# Mutating a minibinder against a bacterial DUF4242 domain-containing protein

Target sequence: MEEEIKLMPYEQAKKIVAEIVDEEHLTEPNLRIFTVYADKGESICWFDAEEMLKEAGVKKLEDAYDFILHQIPDWRD

Starting binder sequence: SNELVEFIKKEIKEFFAEHPKAKRLFIKLSKKLKSKEWIKRLLENIFRHLYRKVEKILSSDELKEFREAMKEVVKEFEDREALRNFVKSLQ

Predicted complex (target, then binder):
């Protein structure tokens, strides 16, 4: 049984997220991901780009931004 | 490249020293049989954090070697005994 990971409250995520970037996964070639960054480039989490767009029901990152802010795991600091 | 693998493992330990929530989660996940995907998710985020620090300093060939060493760390942590030994070193 997989343990549930708590999600960051949306209002907190809005405050700390500086950008979300479409980029290549570091250890899985040709896998596109959306990496969530805080100020000064600190990486918070990431999502499979194709899966996230499907989950959000949209076709591009710009339209998934708010949905992603609801999905951020609360595993940092 | 064995040196790079050990460097990455050292950097993971330093990340966990600075991020006690992430450390606690990693240890908890390491004890569960069906946590492989969450361990990979956490590792990739740590790797991105480290990559961001070095990408401005390293050449593209050096970055490629770095990514290959990251893949080796992921593969090592798929072995339950190796993962357990690493977790012991955190505690």
């Amino acid at each position: 049984m997989e343990e549930e990971i708590k999600l960051m409250p949306y209002e907190q995520a809005k405050k700390i997220v500086a950008e979300i970037v479409d980029e290549e996964h570091l250890t899985e070639p040709n896998l596109r991901i959306f990496t969530v960054y805080a100020d000064k480039g600190e990486s918070i989490c990431w999502f499979d780009a194709e899966e996230m767009l499907k989950e959000a029901g949209v076709k591009k990152l710009e339209d998934a931004y708010d949905f992603i802010l609801h999905q951020i795991p609360d595993w940092r600091d | 490249s064995n040196e790079l693998v050990e460097f990455i493992k050292k950097e993971i330990k330093e990340f966990f020293a600075e991020h006690p929530k992430a450390k606690r989660l990693f240890i908890k996940l390491s004890k569960k049989l069906k946590s492989k995907e969450w361990i990979k998710r956490l590792l990739e985020n740590i790797f991105r954090h480290l990559y961001r620090k070095v990408e401005k300093i390293l050449s593209s060939d050096e970055l490629k070697e770095f990514r290959e060493a990251m893949k080796e760390v992921v593969k090592e942590f798929e072995d339950r005994e190796a993962l357990r030994n690493f977790v012991k070193s955190l505690q």

All structures and binding outcomes described here were computed, not measured.

## Design 1: W38N

Predicted engagement of the target by the W38N variant persisted essentially unchanged. In binder helix 3, Trp38 had hydrogen-bonded to target Glu2 and rested against Glu2 and Ile5. Asparagine kept only a contact with Glu2, suggesting that the large ring contributed little at this stage. The starting sequence remained the baseline.

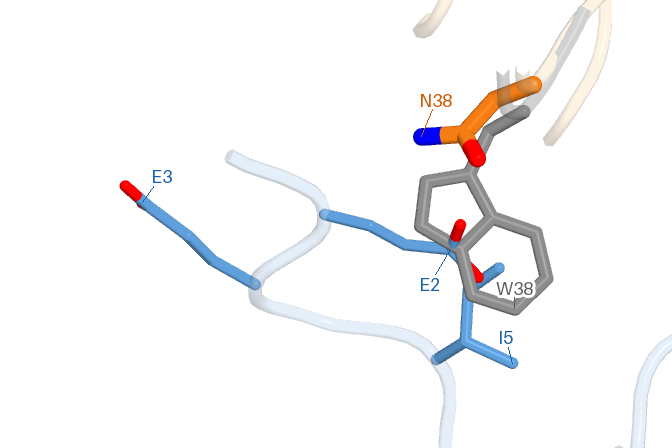
W38N near target Glu2, Glu3 and Ile5, with the old side chain gray, the new one orange and target residues blue. Dashes in these pictures mark polar contacts in a single prediction; the discussion ignores those that don't recur across predictions.

## Design 2: Y51I

For the Y51I variant, binding was expected to be weaker than the baseline's. Tyr51, in helix 3, had lain against target Leu26. A shorter, branched side chain might cover that leucine less well, but the variant could not be placed reliably, leaving the cause uncertain. Tyrosine was retained.

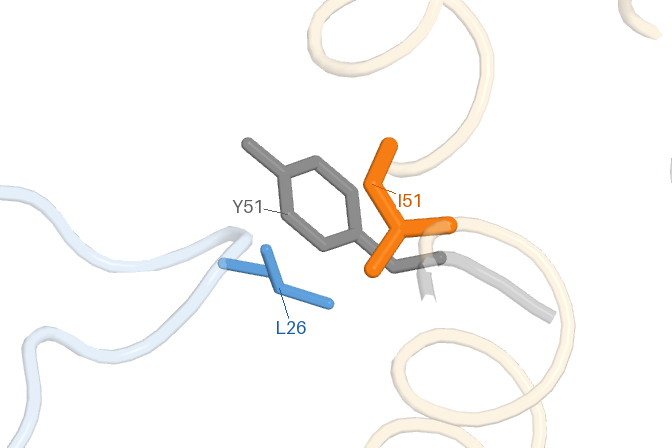
Y51I beside target Leu26.

## Design 3: R67Y

Swapped into the baseline, R67Y impaired predicted binding. From helix 4, Arg67 had touched target Leu26 and hydrogen-bonded to the backbone of His25 and Leu26. Tyrosine lacks arginine's flexible reach, although no dependable binding arrangement emerged to confirm this explanation. Arginine stayed.

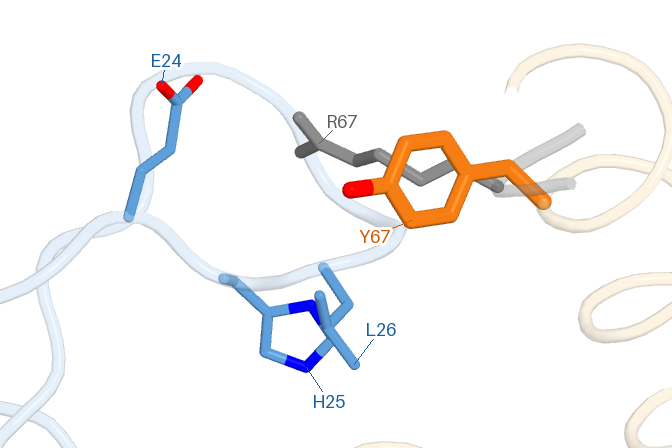
R67Y near target Glu24, His25 and Leu26.

## Design 4: H49N

In silico, the H49N variant's affinity improved greatly over the baseline. His49, in helix 3, had only grazed target Glu42 and Ser43. Asparagine settled against Ser43 and hydrogen-bonded to its backbone, so a small amide probably suited this strand better than a ring. The gain came despite the loss of binder Arg67's backbone hydrogen bonds. H49N became the baseline.

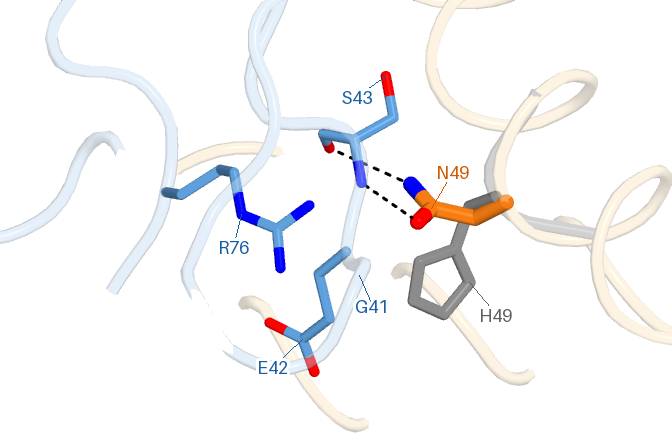
H49N alongside target Gly41, Glu42 and Ser43.

## Design 5: K71D

With K71D, recognition of the target was predicted to deteriorate. Both lysine and aspartate at this helix 4 position touched target Thr27, but binder Phe47 lost its contact with that threonine. Bringing negative charge toward an acidic target may also have been costly. The mutation was dropped.

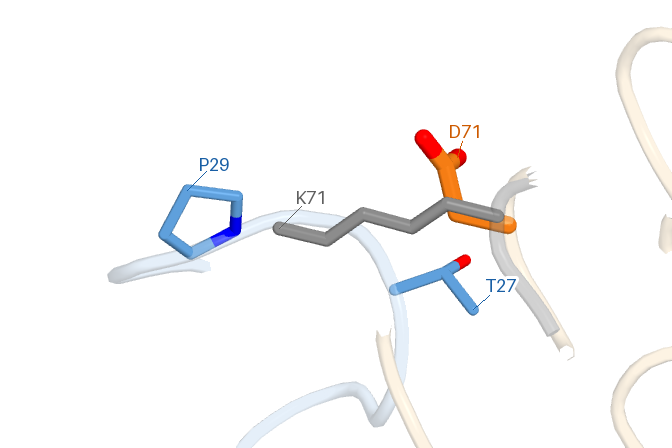
K71D near target Thr27 and Pro29.

## Design 6: L42E

Modelled engagement of the target by the L42E variant waned. Leu42, in helix 3, had nestled against target Trp75, whereas glutamate found no lasting partner. Binder Lys21 also lost its salt bridge to target Asp74. A carboxylate was probably a poor substitute for a hydrophobic group beside the indole ring, and leucine was kept.

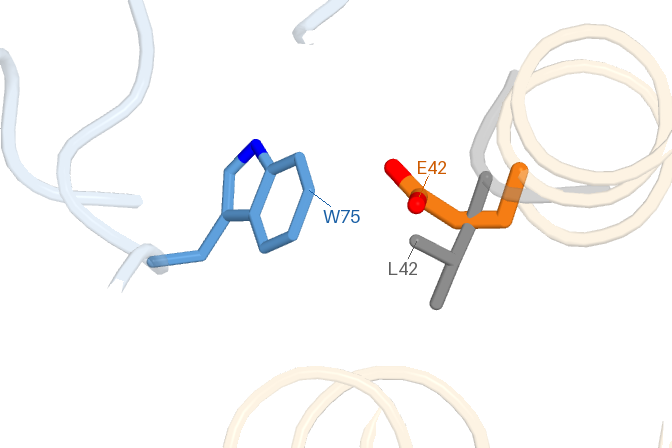
L42E beside target Trp75.

## Design 7: R52Y

For R52Y, we expected weaker binding than the baseline's. Arg52, in helix 3, had leaned on target Tyr37 and hydrogen-bonded to the backbone of Gly41. Tyrosine touched target Lys40 and Gly41 but made neither original interaction, which plausibly explained the decline. The baseline was unchanged.

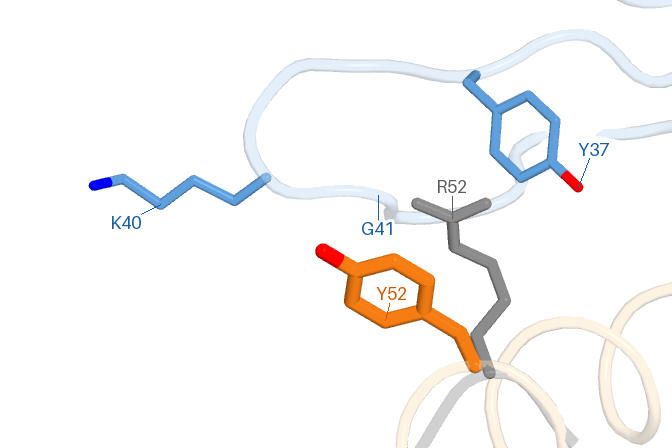
R52Y among target Tyr37, Lys40 and Gly41.

## Design 8: N45F

Introducing N45F severely impaired predicted binding. Asn45, in helix 3, had hydrogen-bonded to the backbone of target Ser43, Ile44 and Cys45, and to the Ser43 side chain. Phenylalanine touched Ser43, Ile44 and Trp75, but its ring could not supply those bonds. Nonpolar contact apparently could not replace the polar network, so asparagine stayed.

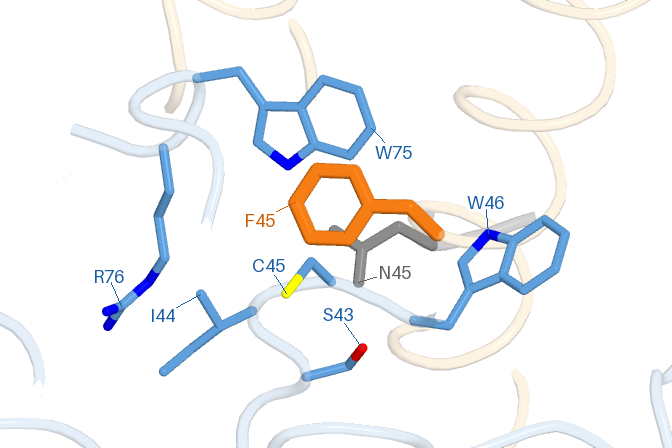
N45F against target Ser43, Ile44, Cys45 and Trp75.

## Design 9: R41F

The R41F variant's computed affinity was on par with the baseline. Arg41, in helix 3, had lain against target Trp46 and hydrogen-bonded to it. Phenylalanine preserved the bond made through the binder's backbone and touched target Cys45, Trp46 and Trp75, while binder Leu25 and Trp38 lost contact with Trp75. Gains and losses seemingly balanced, and the mutation was not adopted.

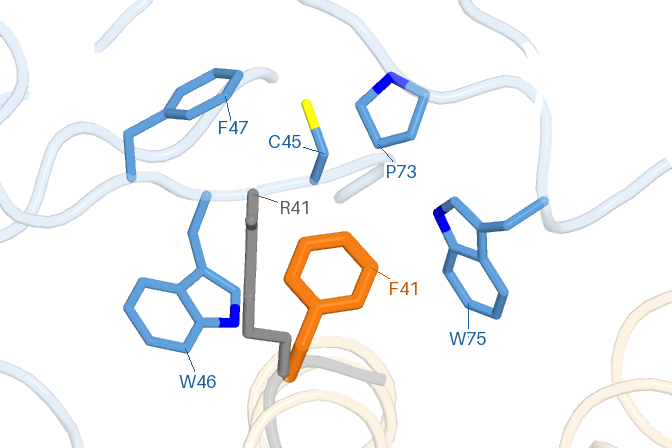
R41F near target Cys45, Trp46 and Trp75.

## Design 10: N45H

With N45H, recognition was predicted to deteriorate sharply. Histidine at this helix 3 site hydrogen-bonded to target Ser43 and the Ile44 backbone and touched Trp75, but lost asparagine's bonds to the Ser43 and Cys45 backbone. Together with N45F, this suggested that the site needed the compact amide's full bonding pattern. Asn45 was again retained.

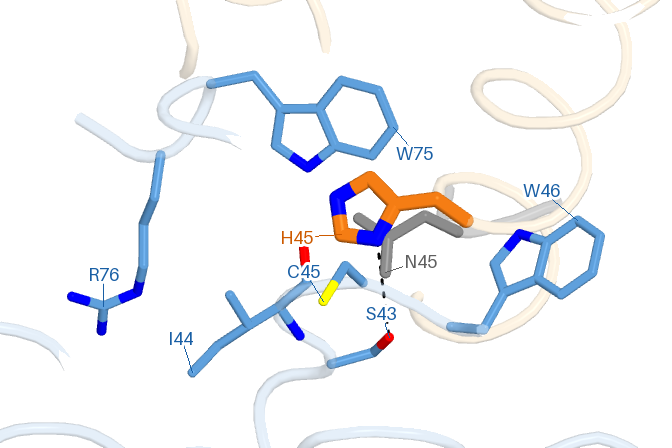
N45H against target Ser43, Ile44, Cys45 and Trp75.

## Design 11: H19M

Predicted engagement by the H19M variant stayed about the same. His19, in a binder loop, had merely brushed target Arg76 and Asp77, and methionine was similarly marginal near Glu42 and Asp77. Neither seemed close enough to contribute much. The baseline stood.

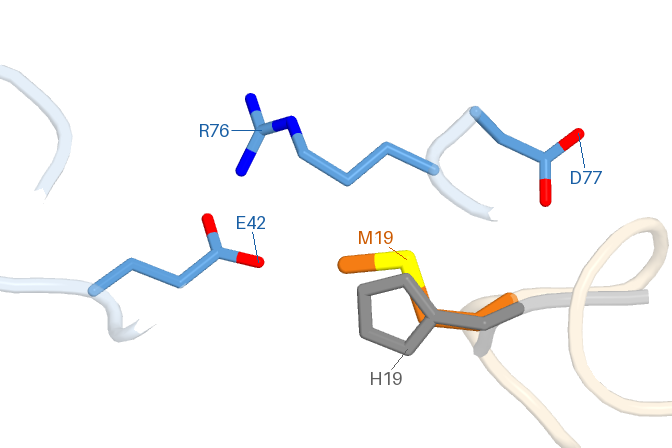
H19M near target Glu42, Arg76 and Asp77.

## Design 12: E44R

For the E44R variant, binding was expected to be far weaker than the baseline's. Glu44, in helix 3, had hydrogen-bonded to target His25 and Thr27 and touched Trp46. Arginine still met His25 and Trp46 but made no hydrogen bonds, and binder Arg41, Phe47 and Arg48 each lost a contact. A long cation between Arg41 and Arg48 may have disturbed its neighbors. The mutation was discarded.

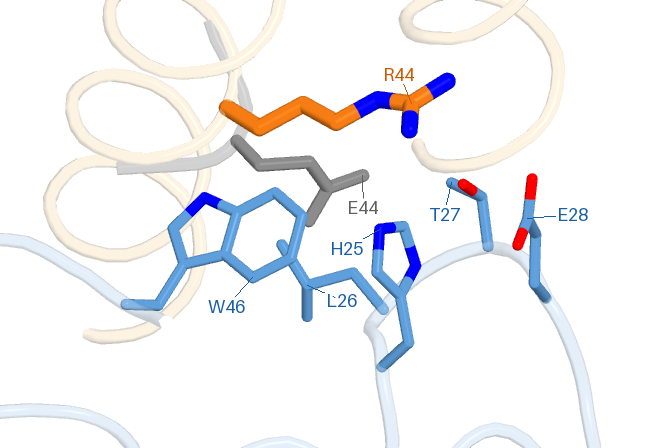
E44R among target His25, Thr27 and Trp46.

## Design 13: R48N

Placed in the baseline, R48N weakened modelled binding. From helix 3, Arg48 had formed a salt bridge with target Glu23, hydrogen-bonded to the Glu24 backbone and lain against Leu26, Tyr37 and Ser43. Asparagine made only glancing contacts, presumably lacking both the length and the charge for this site. Arginine was preserved.

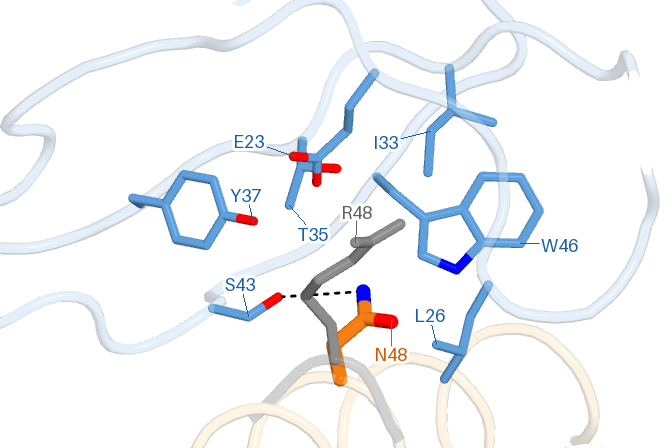
R48N near target Glu23, Leu26, Tyr37 and Ser43.

## Design 14: K40Y

In silico, the K40Y variant's affinity rose above the baseline's. Lys40, in helix 3, had no persistent partner, and tyrosine only skimmed target Trp46. Elsewhere, binder Phe15, Trp38 and Arg41 gained contacts with target Arg76, Pro73 and Trp75, respectively. The benefit may have been indirect, since tyrosine's own contact explained little. H49N/K40Y became the baseline.

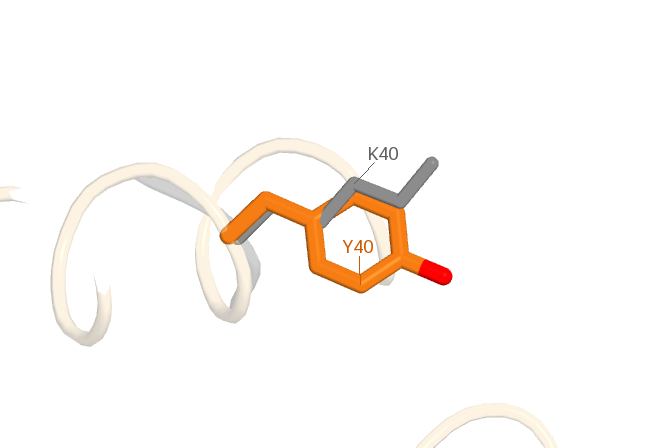
K40Y, with no target residue close enough to be drawn.

## Design 15: L25N

With L25N, recognition of the target was expected to decline. Leu25, in helix 2, had rested against target Ile5 and Trp75. Asparagine exchanged both contacts for a hydrogen bond to the Trp75 backbone, apparently a poor trade on this hydrophobic patch. Leucine remained.

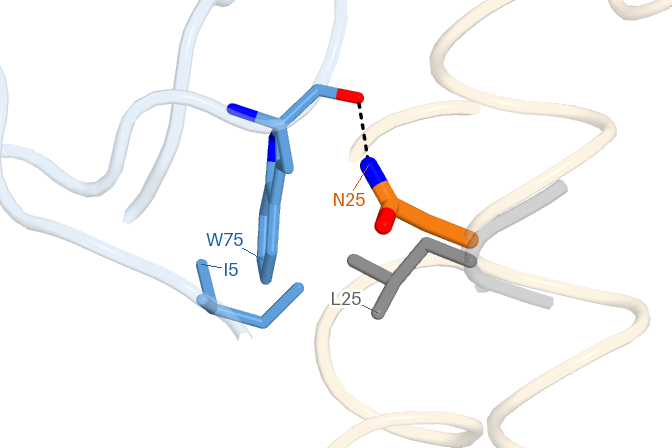
L25N beside target Ile5 and Trp75.

## Design 16: R41D

Computed engagement by the R41D variant diminished. Aspartate kept this helix 3 position's backbone hydrogen bond and contact with target Trp46, but lost arginine's contact with Trp75. Binder Trp38 also parted from target Pro73. Since phenylalanine had been tolerated, short length or negative charge was a likelier cause than the missing positive charge. Arg41 was kept.

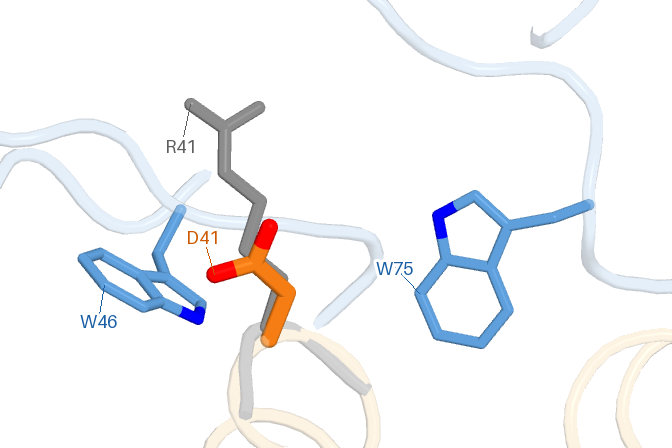
R41D near target Trp46 and Trp75.

## Design 17: E44I

For the E44I variant, predicted binding was stronger than the baseline's. Isoleucine gave up glutamate's hydrogen bonds to target His25 and the Leu26 backbone but stayed against His25 and Trp46. One helical turn away, binder Tyr40 gained a hydrogen bond to His25 and firmer contact with Trp46. Glutamate's bonds were thus dispensable here, and a compact hydrophobic group probably fitted these rings better than either glutamate or arginine. E44I was adopted.

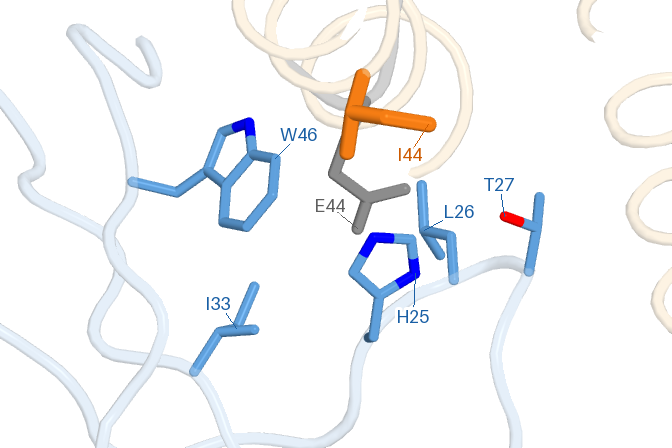
E44I among target His25, Leu26 and Trp46.

## The resulting binder

The best design overall was H49N/K40Y/E44I, with a confidently modelled interface and far better predicted binding than the starting sequence.

Final binder sequence: SNELVEFIKKEIKEFFAEHPKAKRLFIKLSKKLKSKEWIYRLLINIFRNLYRKVEKILSSDELKEFREAMKEVVKEFEDREALRNFVKSLQ

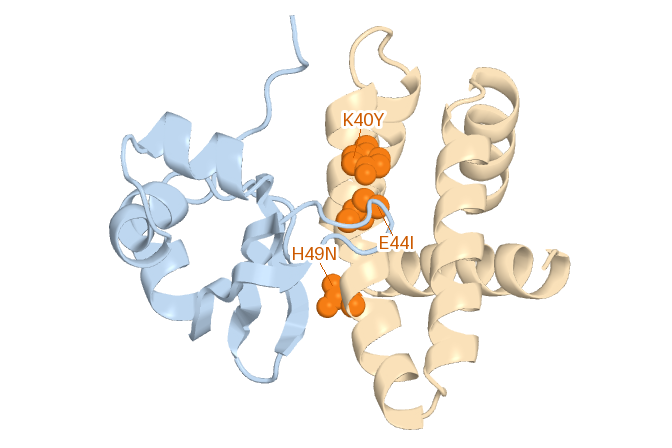
The final complex, with the target pale blue, the binder pale orange and the side chains that differ from the start as orange spheres.

## What the predictions favored

Binder helix 3 carried most of the interface. Along the target's Ser43–Cys45 strand, the predictions favored small hydrogen-bonding amides, Asn45 and Asn49, with rings faring much worse at both positions. They also favored long arginines: Arg48 to pair with target Glu23, and Arg52 to reach Tyr37 and Gly41.

Around target Trp75, hydrophobic Leu25 and Leu42 were preferred, while position 41 accepted a large side chain, arginine or phenylalanine. Target His25 and Trp46 were best served by Ile44 with Tyr40. Near target Leu26 and Thr27, the predictions supported keeping Lys71 and, with less structural certainty, Tyr51 and Arg67. Positions 19 and 38 each tolerated the one substitution tried.

The predictions argued against acidic residues at 41, 42 and 71, arginine at 44, asparagine at 25 or 48, and tyrosine at 52. Above all, they disfavored trading Asn45's network of hydrogen bonds for a bulkier side chain.